# Minibinder variants against the FKBP-type domain of trigger factor

The target was the FKBP-type PPIase domain of trigger factor from Prochlorococcus marinus.

Target sequence: GDIAVVSFKGKYKDSGKEIDGGTSESMDLELEKNKMIPGFVEGIVKMKIGDTKTLNLKFPEDYSHEDSRGKEAIFEVNLKDLKEKELP

Starting design: SKAAEAALLRPLSKKEAKRGIKDINQQVMMSYKGGSKEFSKRAKKAIKEAEKVIGLFTKRDVFEILDGAKTPEDFLVLLKKVIKEKKALQ

Folding the sequences together gives this model.
Amino acid sequence: GDIAVVSFKGKYKDSGKEIDGGTSESMDLELEKNKMIPGFVEGIVKMKIGDTKTLNLKFPEDYSHEDSRGKEAIFEVNLKDLKEKELP
Amino acid sequence: SKAAEAALLRPLSKKEAKRGIKDINQQVMMSYKGGSKEFSKRAKKAIKEAEKVIGLFTKRDVFEILDGAKTPEDFLVLLKKVIKEKKALQ
């Protein structure tokens, strides 16, 4: 799969508090459906390089991190680049 | 290409390697299953250990951890394996 280089900042919808581990200035993310919480990768594949998009997502009810479990979240995502996956 | 493969085997800068490992940790924390609070504590400890040998990490090391880390536990196992290998080289 292709690799998206993204920045993002995630906040809980209800409280507006930043999600622990939910902010990155730059991440190389393989665009596979199960890499991230549901909807995250799907939202990125529709973006063009340079786009910023707000994603309204929900953590699964069985999510391992107790603080996030079942919570609605807002992610502001910027797509910085797209690359093909290289070796191996 | 052989040039691309050679670039994968060179050591990364300490900054690049630290960033790469922290990004993989963040991806597994935000994966569809997620990382627990206990995982977060274990990951921070493992990353701190990685920093002791971070100058020996290559692009291939980081890519192999990224490619193999399907779960939070996979990340820890793979990261610890690389740390052990690099400590043996010192």
């Amino acid at each position: 799969g292709d690799i998206a280089v993204v920045s993002f900042k995630g906040k809980y919808k209800d409280s507006g508090k930043e999600i622990d581990g939910g902010t990155s200035e730059s991440m190389d993310l393989e665009l596979e459906k199960n890499k991230m919480i549901p909807g995250f990768v799907e939202g990125i594949v529709k973006m063009k390089i340079g786009d910023t998009k707000t994603l309204n997502l929900k953590f699964p009810e069985d999510y391992s991190h107790e603080d996030s479990r079942g919570k609605e979240a807002i992610f502001e995502v910027n797509l910085k680049d797209l690359k093909e996956k290289e070796l191996p | 290409s052989k040039a691309a493969e050679a670039a994968l085997l060179r050591p990364l800068s300490k900054k690049e390697a630290k960033r790469g490992i922290k990004d993989i940790n963040q991806q597994v924390m935000m994966s569809y299953k997620g990382g627990s609070k206990e995982f977060s504590k274990r990951a921070k400890k493992a990353i701190k250990e990685a920093e002791k040998v971070i100058g020996l990490f290559t692009k291939r090391d980081v890519f192999e951890i990224l490619d193999g880390a399907k779960t939070p536990e996979d990340f820890l196992v793979l990261l610890k394996k690389v740390i052990k290998e690099k400590k043996a080289l010192q």

All structures and effects on binding were computed rather than measured, with each verdict resting on a model's assessment of the predicted interface.

The 90-residue binder sat on the target mainly through helix 2 and the following loop. Binder M30 lay among target F8, G21, M36, F40 and F75 and shared a backbone hydrogen bond with target I37. Binder R19, Q26 and Q27 hydrogen-bonded along the target's G21–D28 stretch, while the backbone of binder M29, S31 and K33 engaged target Y63 and S64. Farther out, binder K37 in helix 3 formed a salt bridge with target D67.

## Round 1: M30→W

M30→W left predicted affinity about level. The methionine in helix 2 had reached a cluster of target phenylalanines; tryptophan instead lay against target I19, G21, F59, Y63 and H65, keeping the backbone bond to I37. One set of contacts apparently paid for the other, and the starting design remained the incumbent.

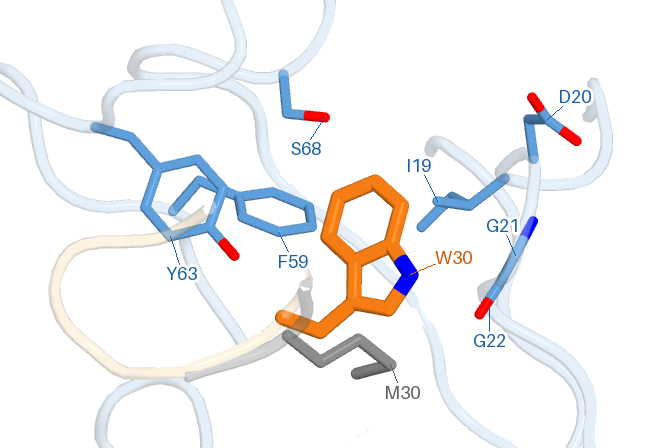
M30→W with target I19, G21, F59 and Y63, showing the old side chain in gray, the new one in orange and target residues in blue. Here and below, any dashes link polar atoms that lie close in one sampled model; some don't hold up in repeat predictions, and the text doesn't count them.

## Round 2: G34→T

With G34→T, predicted affinity fell. This loop glycine had only grazed target Y63 and S64, and the variant could not be placed reliably. A β-branched residue may have restricted a backbone shape that glycine allowed.

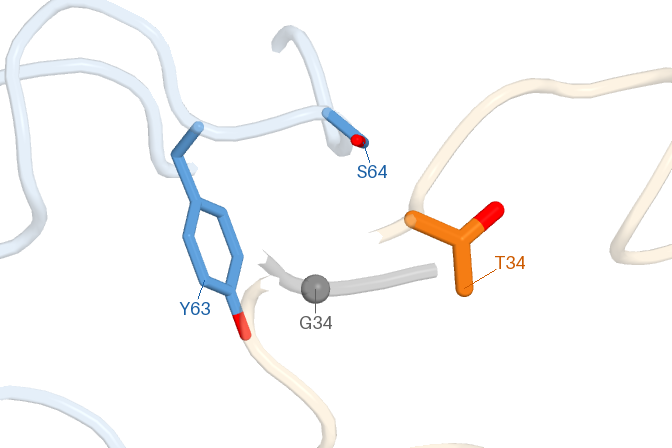
G34→T, laid onto the earlier design's pose, beside target Y63 and S64.

## Round 3: K33→G

K33→G lowered predicted affinity. The lysine had bonded to target S64 through its backbone, which glycine could in principle also do, yet no dependable pose emerged. Extra flexibility may have loosened the loop.

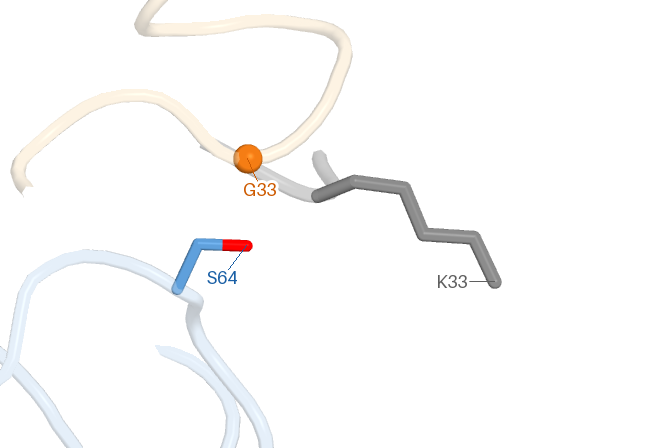
K33→G, laid onto the earlier design's pose, beside target S64.

## Round 4: S31→E + D67→P

Predicted affinity fell with S31→E + D67→P, and the binding mode became uncertain. Binder S31 had made a backbone bond to target Y63, while binder D67 in helix 4 had paired with target K85, close to the like-charged E30. Glutamate might have crowded the loop, or proline might have disrupted the helix; the round did not separate the two.

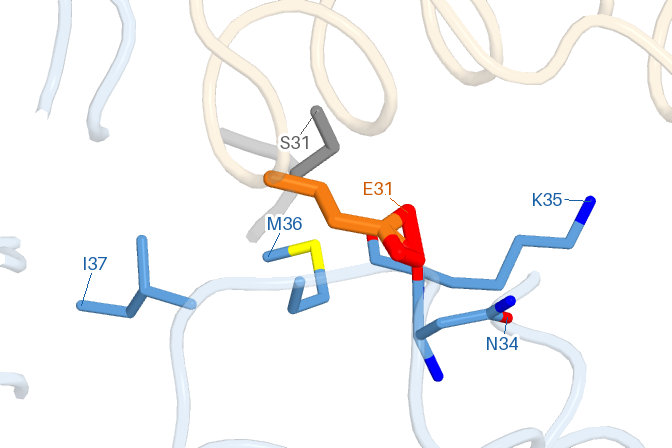
S31→E with target N34, K35, M36 and I37.

## Round 5: L8→Y + S36→D

L8→Y + S36→D made little difference to predicted affinity and was not kept. Binder position 8 in helix 1 shifted from target L87 to P88, and loop position 36 stayed against target S64. Gains elsewhere, including a salt bridge from binder K33 to target D62, may have offset losses such as the bond from binder S31 to target Y63.

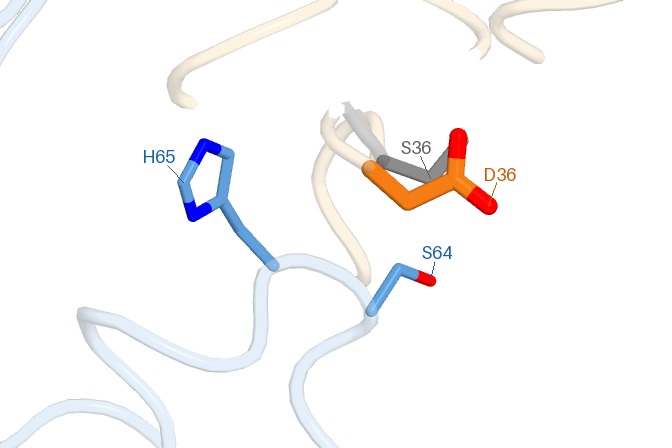
S36→D with target S64 and H65.

## Round 6: F63→R

Predicted affinity held steady after F63→R, so the incumbent stayed. The phenylalanine in helix 4 had only brushed target L87, and arginine found no lasting partner, consistent with a peripheral position.

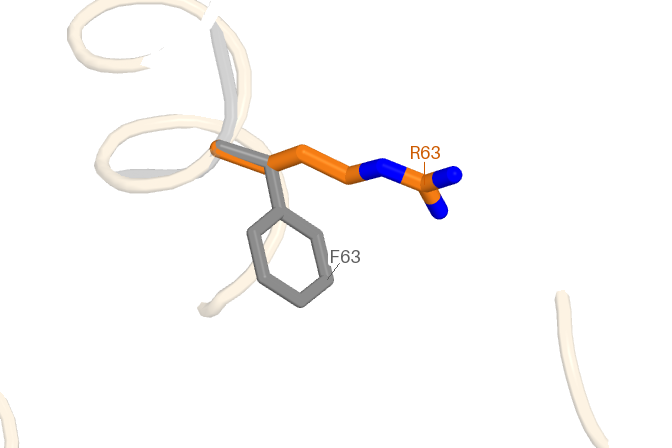
F63→R, with the old binder laid onto the new pose and no target residue near enough to draw.

## Round 7: Q26→H + G35→Q

Q26→H + G35→Q brought predicted affinity down. Binder Q26 had bonded to the backbone of target G21 and T23, and loop residue G35 had skimmed target S64 and H65. The variant gave no trustworthy pose, and this round alone could not assign the loss to either mutation.

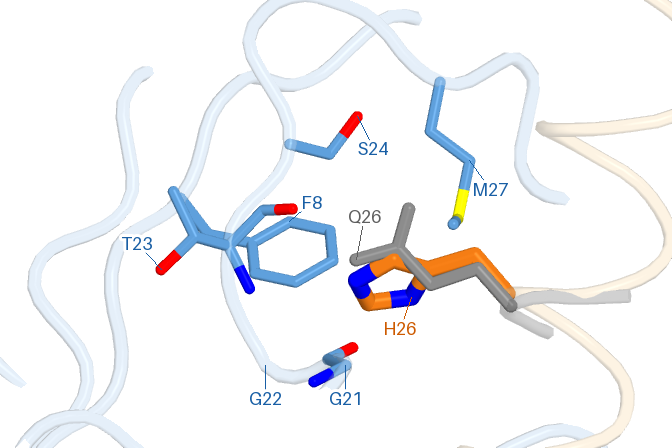
Q26→H, laid onto the earlier design's pose, with target G21, T23, S24 and M27.

## Round 8: F63→I

F63→I left predicted affinity essentially unchanged and was set aside. Like arginine, isoleucine made no persistent target contact. Neither charge nor a branched hydrophobe seemed to matter here.

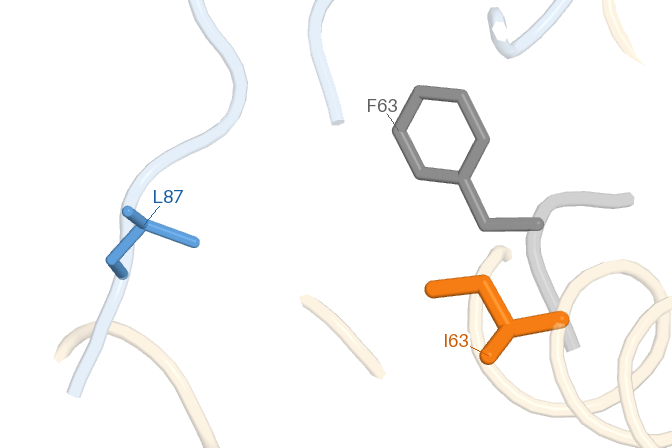
F63→I beside target L87.

## Round 9: M30→W + G35→L

Under M30→W + G35→L, predicted affinity fell, and the binder had no reliable placement. Tryptophan alone had been neutral, which pointed to leucine or to the combination. There may have been little room for a side chain where binder G35 passed target S64 and H65.

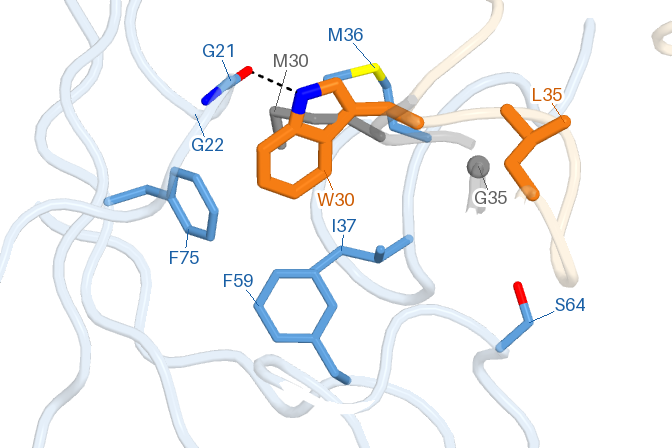
M30→W + G35→L with target M36, I37, F59, S64 and F75.

## Round 10: G35→K

G35→K alone reduced predicted affinity and left the pose unresolved. Every variant that replaced this glycine, whether with a polar, hydrophobic or charged residue, had now lost ground. The loop probably needed glycine's small size or backbone freedom.

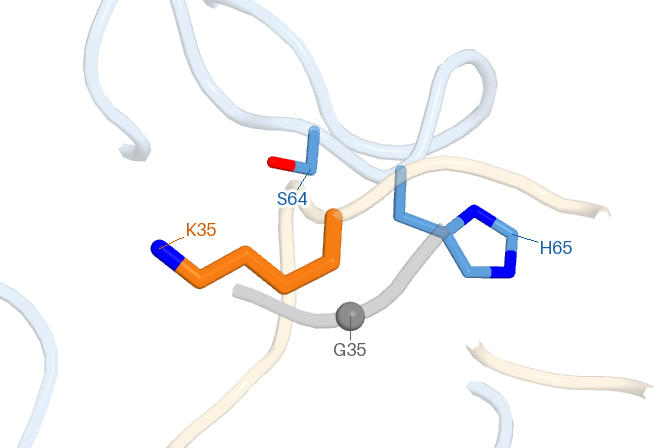
G35→K, laid onto the earlier design's pose, beside target S64 and H65.

## Round 11: L8→A + K33→H

L8→A + K33→H had no clear effect on predicted affinity and was not carried forward. Binder A8 touched target P88 instead of L87, and binder H33 retained both backbone bonds to target S64. Together with round 3, this suggested that position 33 benefited from a side chain, though not specifically lysine's.

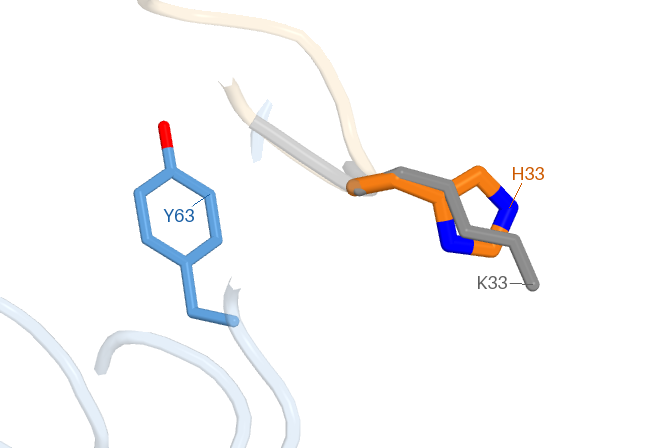
K33→H beside target Y63.

## Round 12: R19→K + Y32→P

Predicted affinity rose with R19→K + Y32→P, which became the incumbent. Binder R19 had hydrogen-bonded to target S26; lysine rested against that residue and bonded to its backbone. Proline kept the tyrosine's contact with target N34 and added M36, though binder S31 lost its bond to target Y63. Proline may have stiffened the loop while offering a compact nonpolar surface, but neither mutation was tested alone.

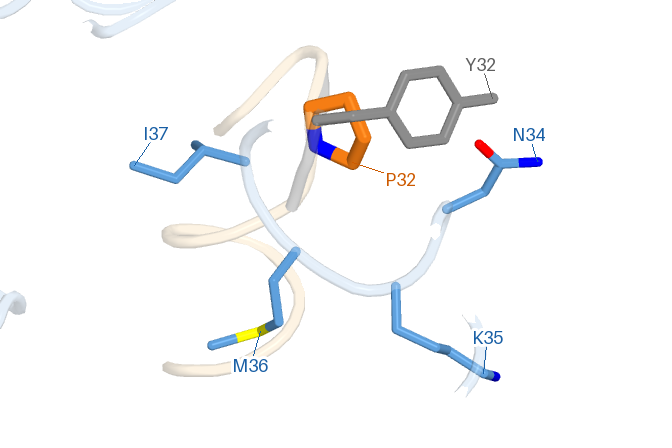
Y32→P with target N34, K35, M36 and I37.

## Round 13: N25→Y + Q27→M

N25→Y + Q27→M raised predicted affinity, and both were kept. In helix 2, N25 had lacked a stable partner, whereas tyrosine hydrogen-bonded to target D20. The new methionine stayed against the target's own M27 but gave up glutamine's backbone contact with target D28. Binder M29 also gained packing against target D20, G21 and H65, while binder Q26 lost its bond to target G21. Longer reach and broader packing plausibly outweighed the lost bonds, with the credit belonging to the pair.

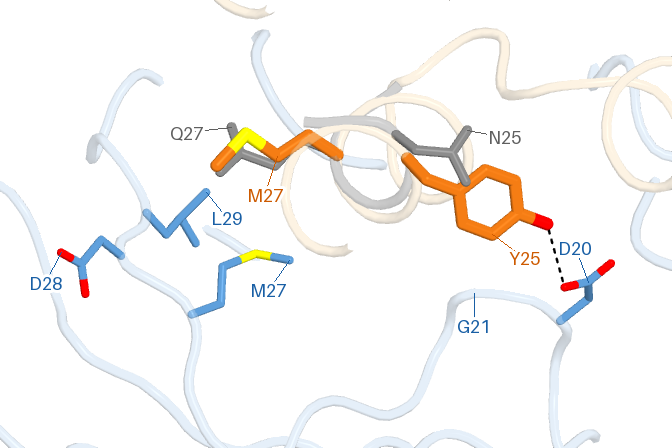
N25→Y + Q27→M with target D20, G21, M27 and D28.

## Round 14: S31→G

With S31→G, predicted affinity rose, giving a new incumbent. Serine had by then made only glancing contacts, and glycine restored the backbone bond to target Y63. Binder K19 gained a salt bridge with target D28 and binder Q26 regained its bond to target G21, although binder M29 and M30 shed some packing and binder D23 neared the like-charged target D28. Removing the side chain may have let the end of helix 2 settle more favorably.

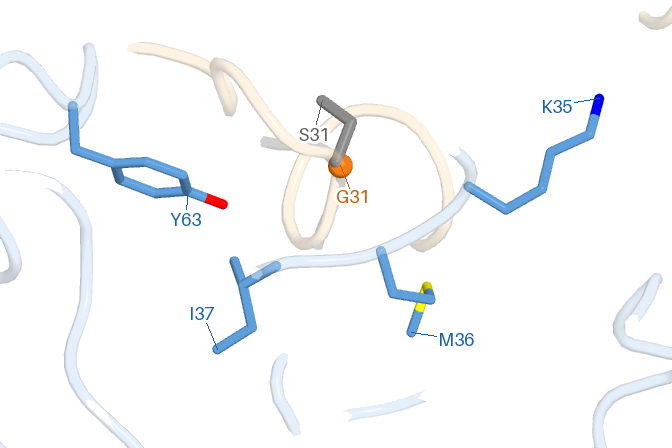
S31→G with target K35, M36, I37 and Y63.

## Round 15: Q26→H

Q26→H increased predicted affinity and was adopted. Histidine kept the hydrogen bond to the backbone of target G21, lost the one to T23, and packed against target G21 and S24 as well as M27. A flat ring able to hydrogen-bond likely suited this glycine-rich target loop. The result made G35→Q the likelier culprit in round 7, though the background had since changed.

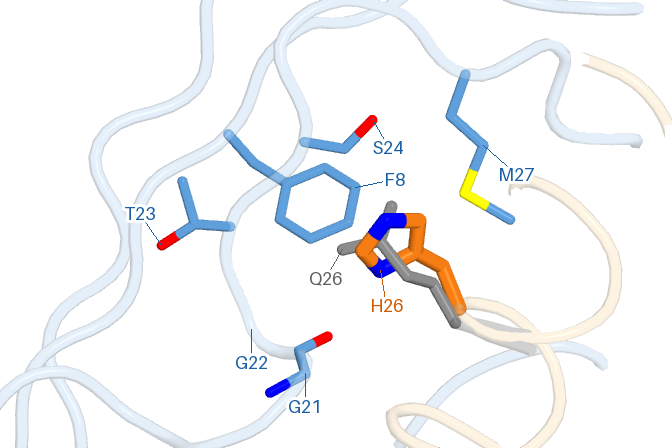
Q26→H with target G21, T23, S24 and M27.

## Round 16: Y25→F

Y25→F left predicted affinity about the same, so tyrosine stayed. Both rings lay against target G21, suggesting that the hydroxyl contributed little in this background.

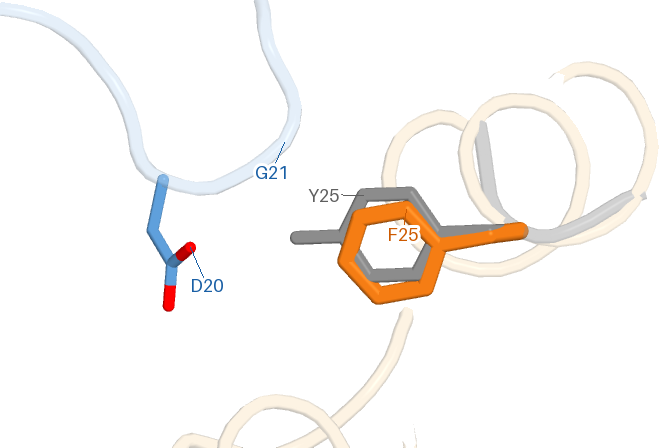
Y25→F with target D20 and G21.

## The best design

The round 15 incumbent ranked highest, with predicted affinity far above that of the start and a confidently modelled interface. It carried R19→K + N25→Y + Q26→H + Q27→M + S31→G + Y32→P.

Final sequence: SKAAEAALLRPLSKKEAKKGIKDIYHMVMMGPKGGSKEFSKRAKKAIKEAEKVIGLFTKRDVFEILDGAKTPEDFLVLLKKVIKEKKALQ

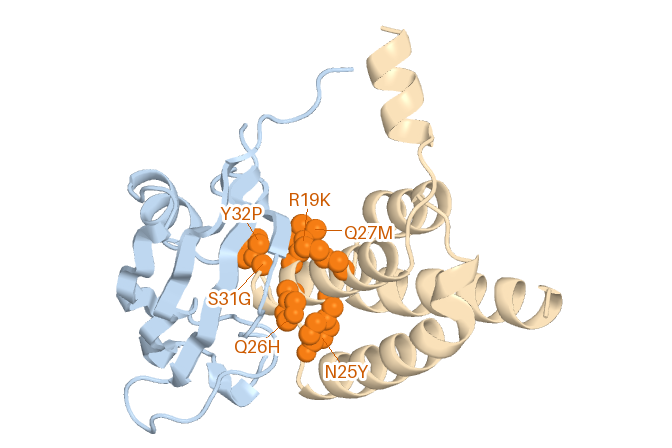
The final complex, with the target in pale blue, the binder in pale orange and side chains that differ from the start as orange spheres.

## What this target wants from a binder

The predictions favored a large hydrophobic anchor at binder position 30, where methionine finally lay among target M36, I37, F40, F59 and F75; tryptophan had done about as well in the starting design. Against the target's G21 loop, they favored histidine at 26 and accepted either tyrosine or phenylalanine at 25, with binder M29 packing alongside. Lysines met the surrounding acids: binder K19, K37 and K44 paired with target D28, D67 and D20, respectively.

The binder's loop held target Y63 and S64 through its backbone, so shape appeared to matter most there. The favored loop had glycine at 31, 34 and 35, with lysine or histidine tolerated at 33. Proline at 32 and methionine at 27 belonged to the best design, but each was tested only in a pair. The predictions argued against adding side chains at 34 or 35, placing glycine at 33, or combining glutamate at 31 with proline at 67, while variants at peripheral positions 8 and 63 offered no gain.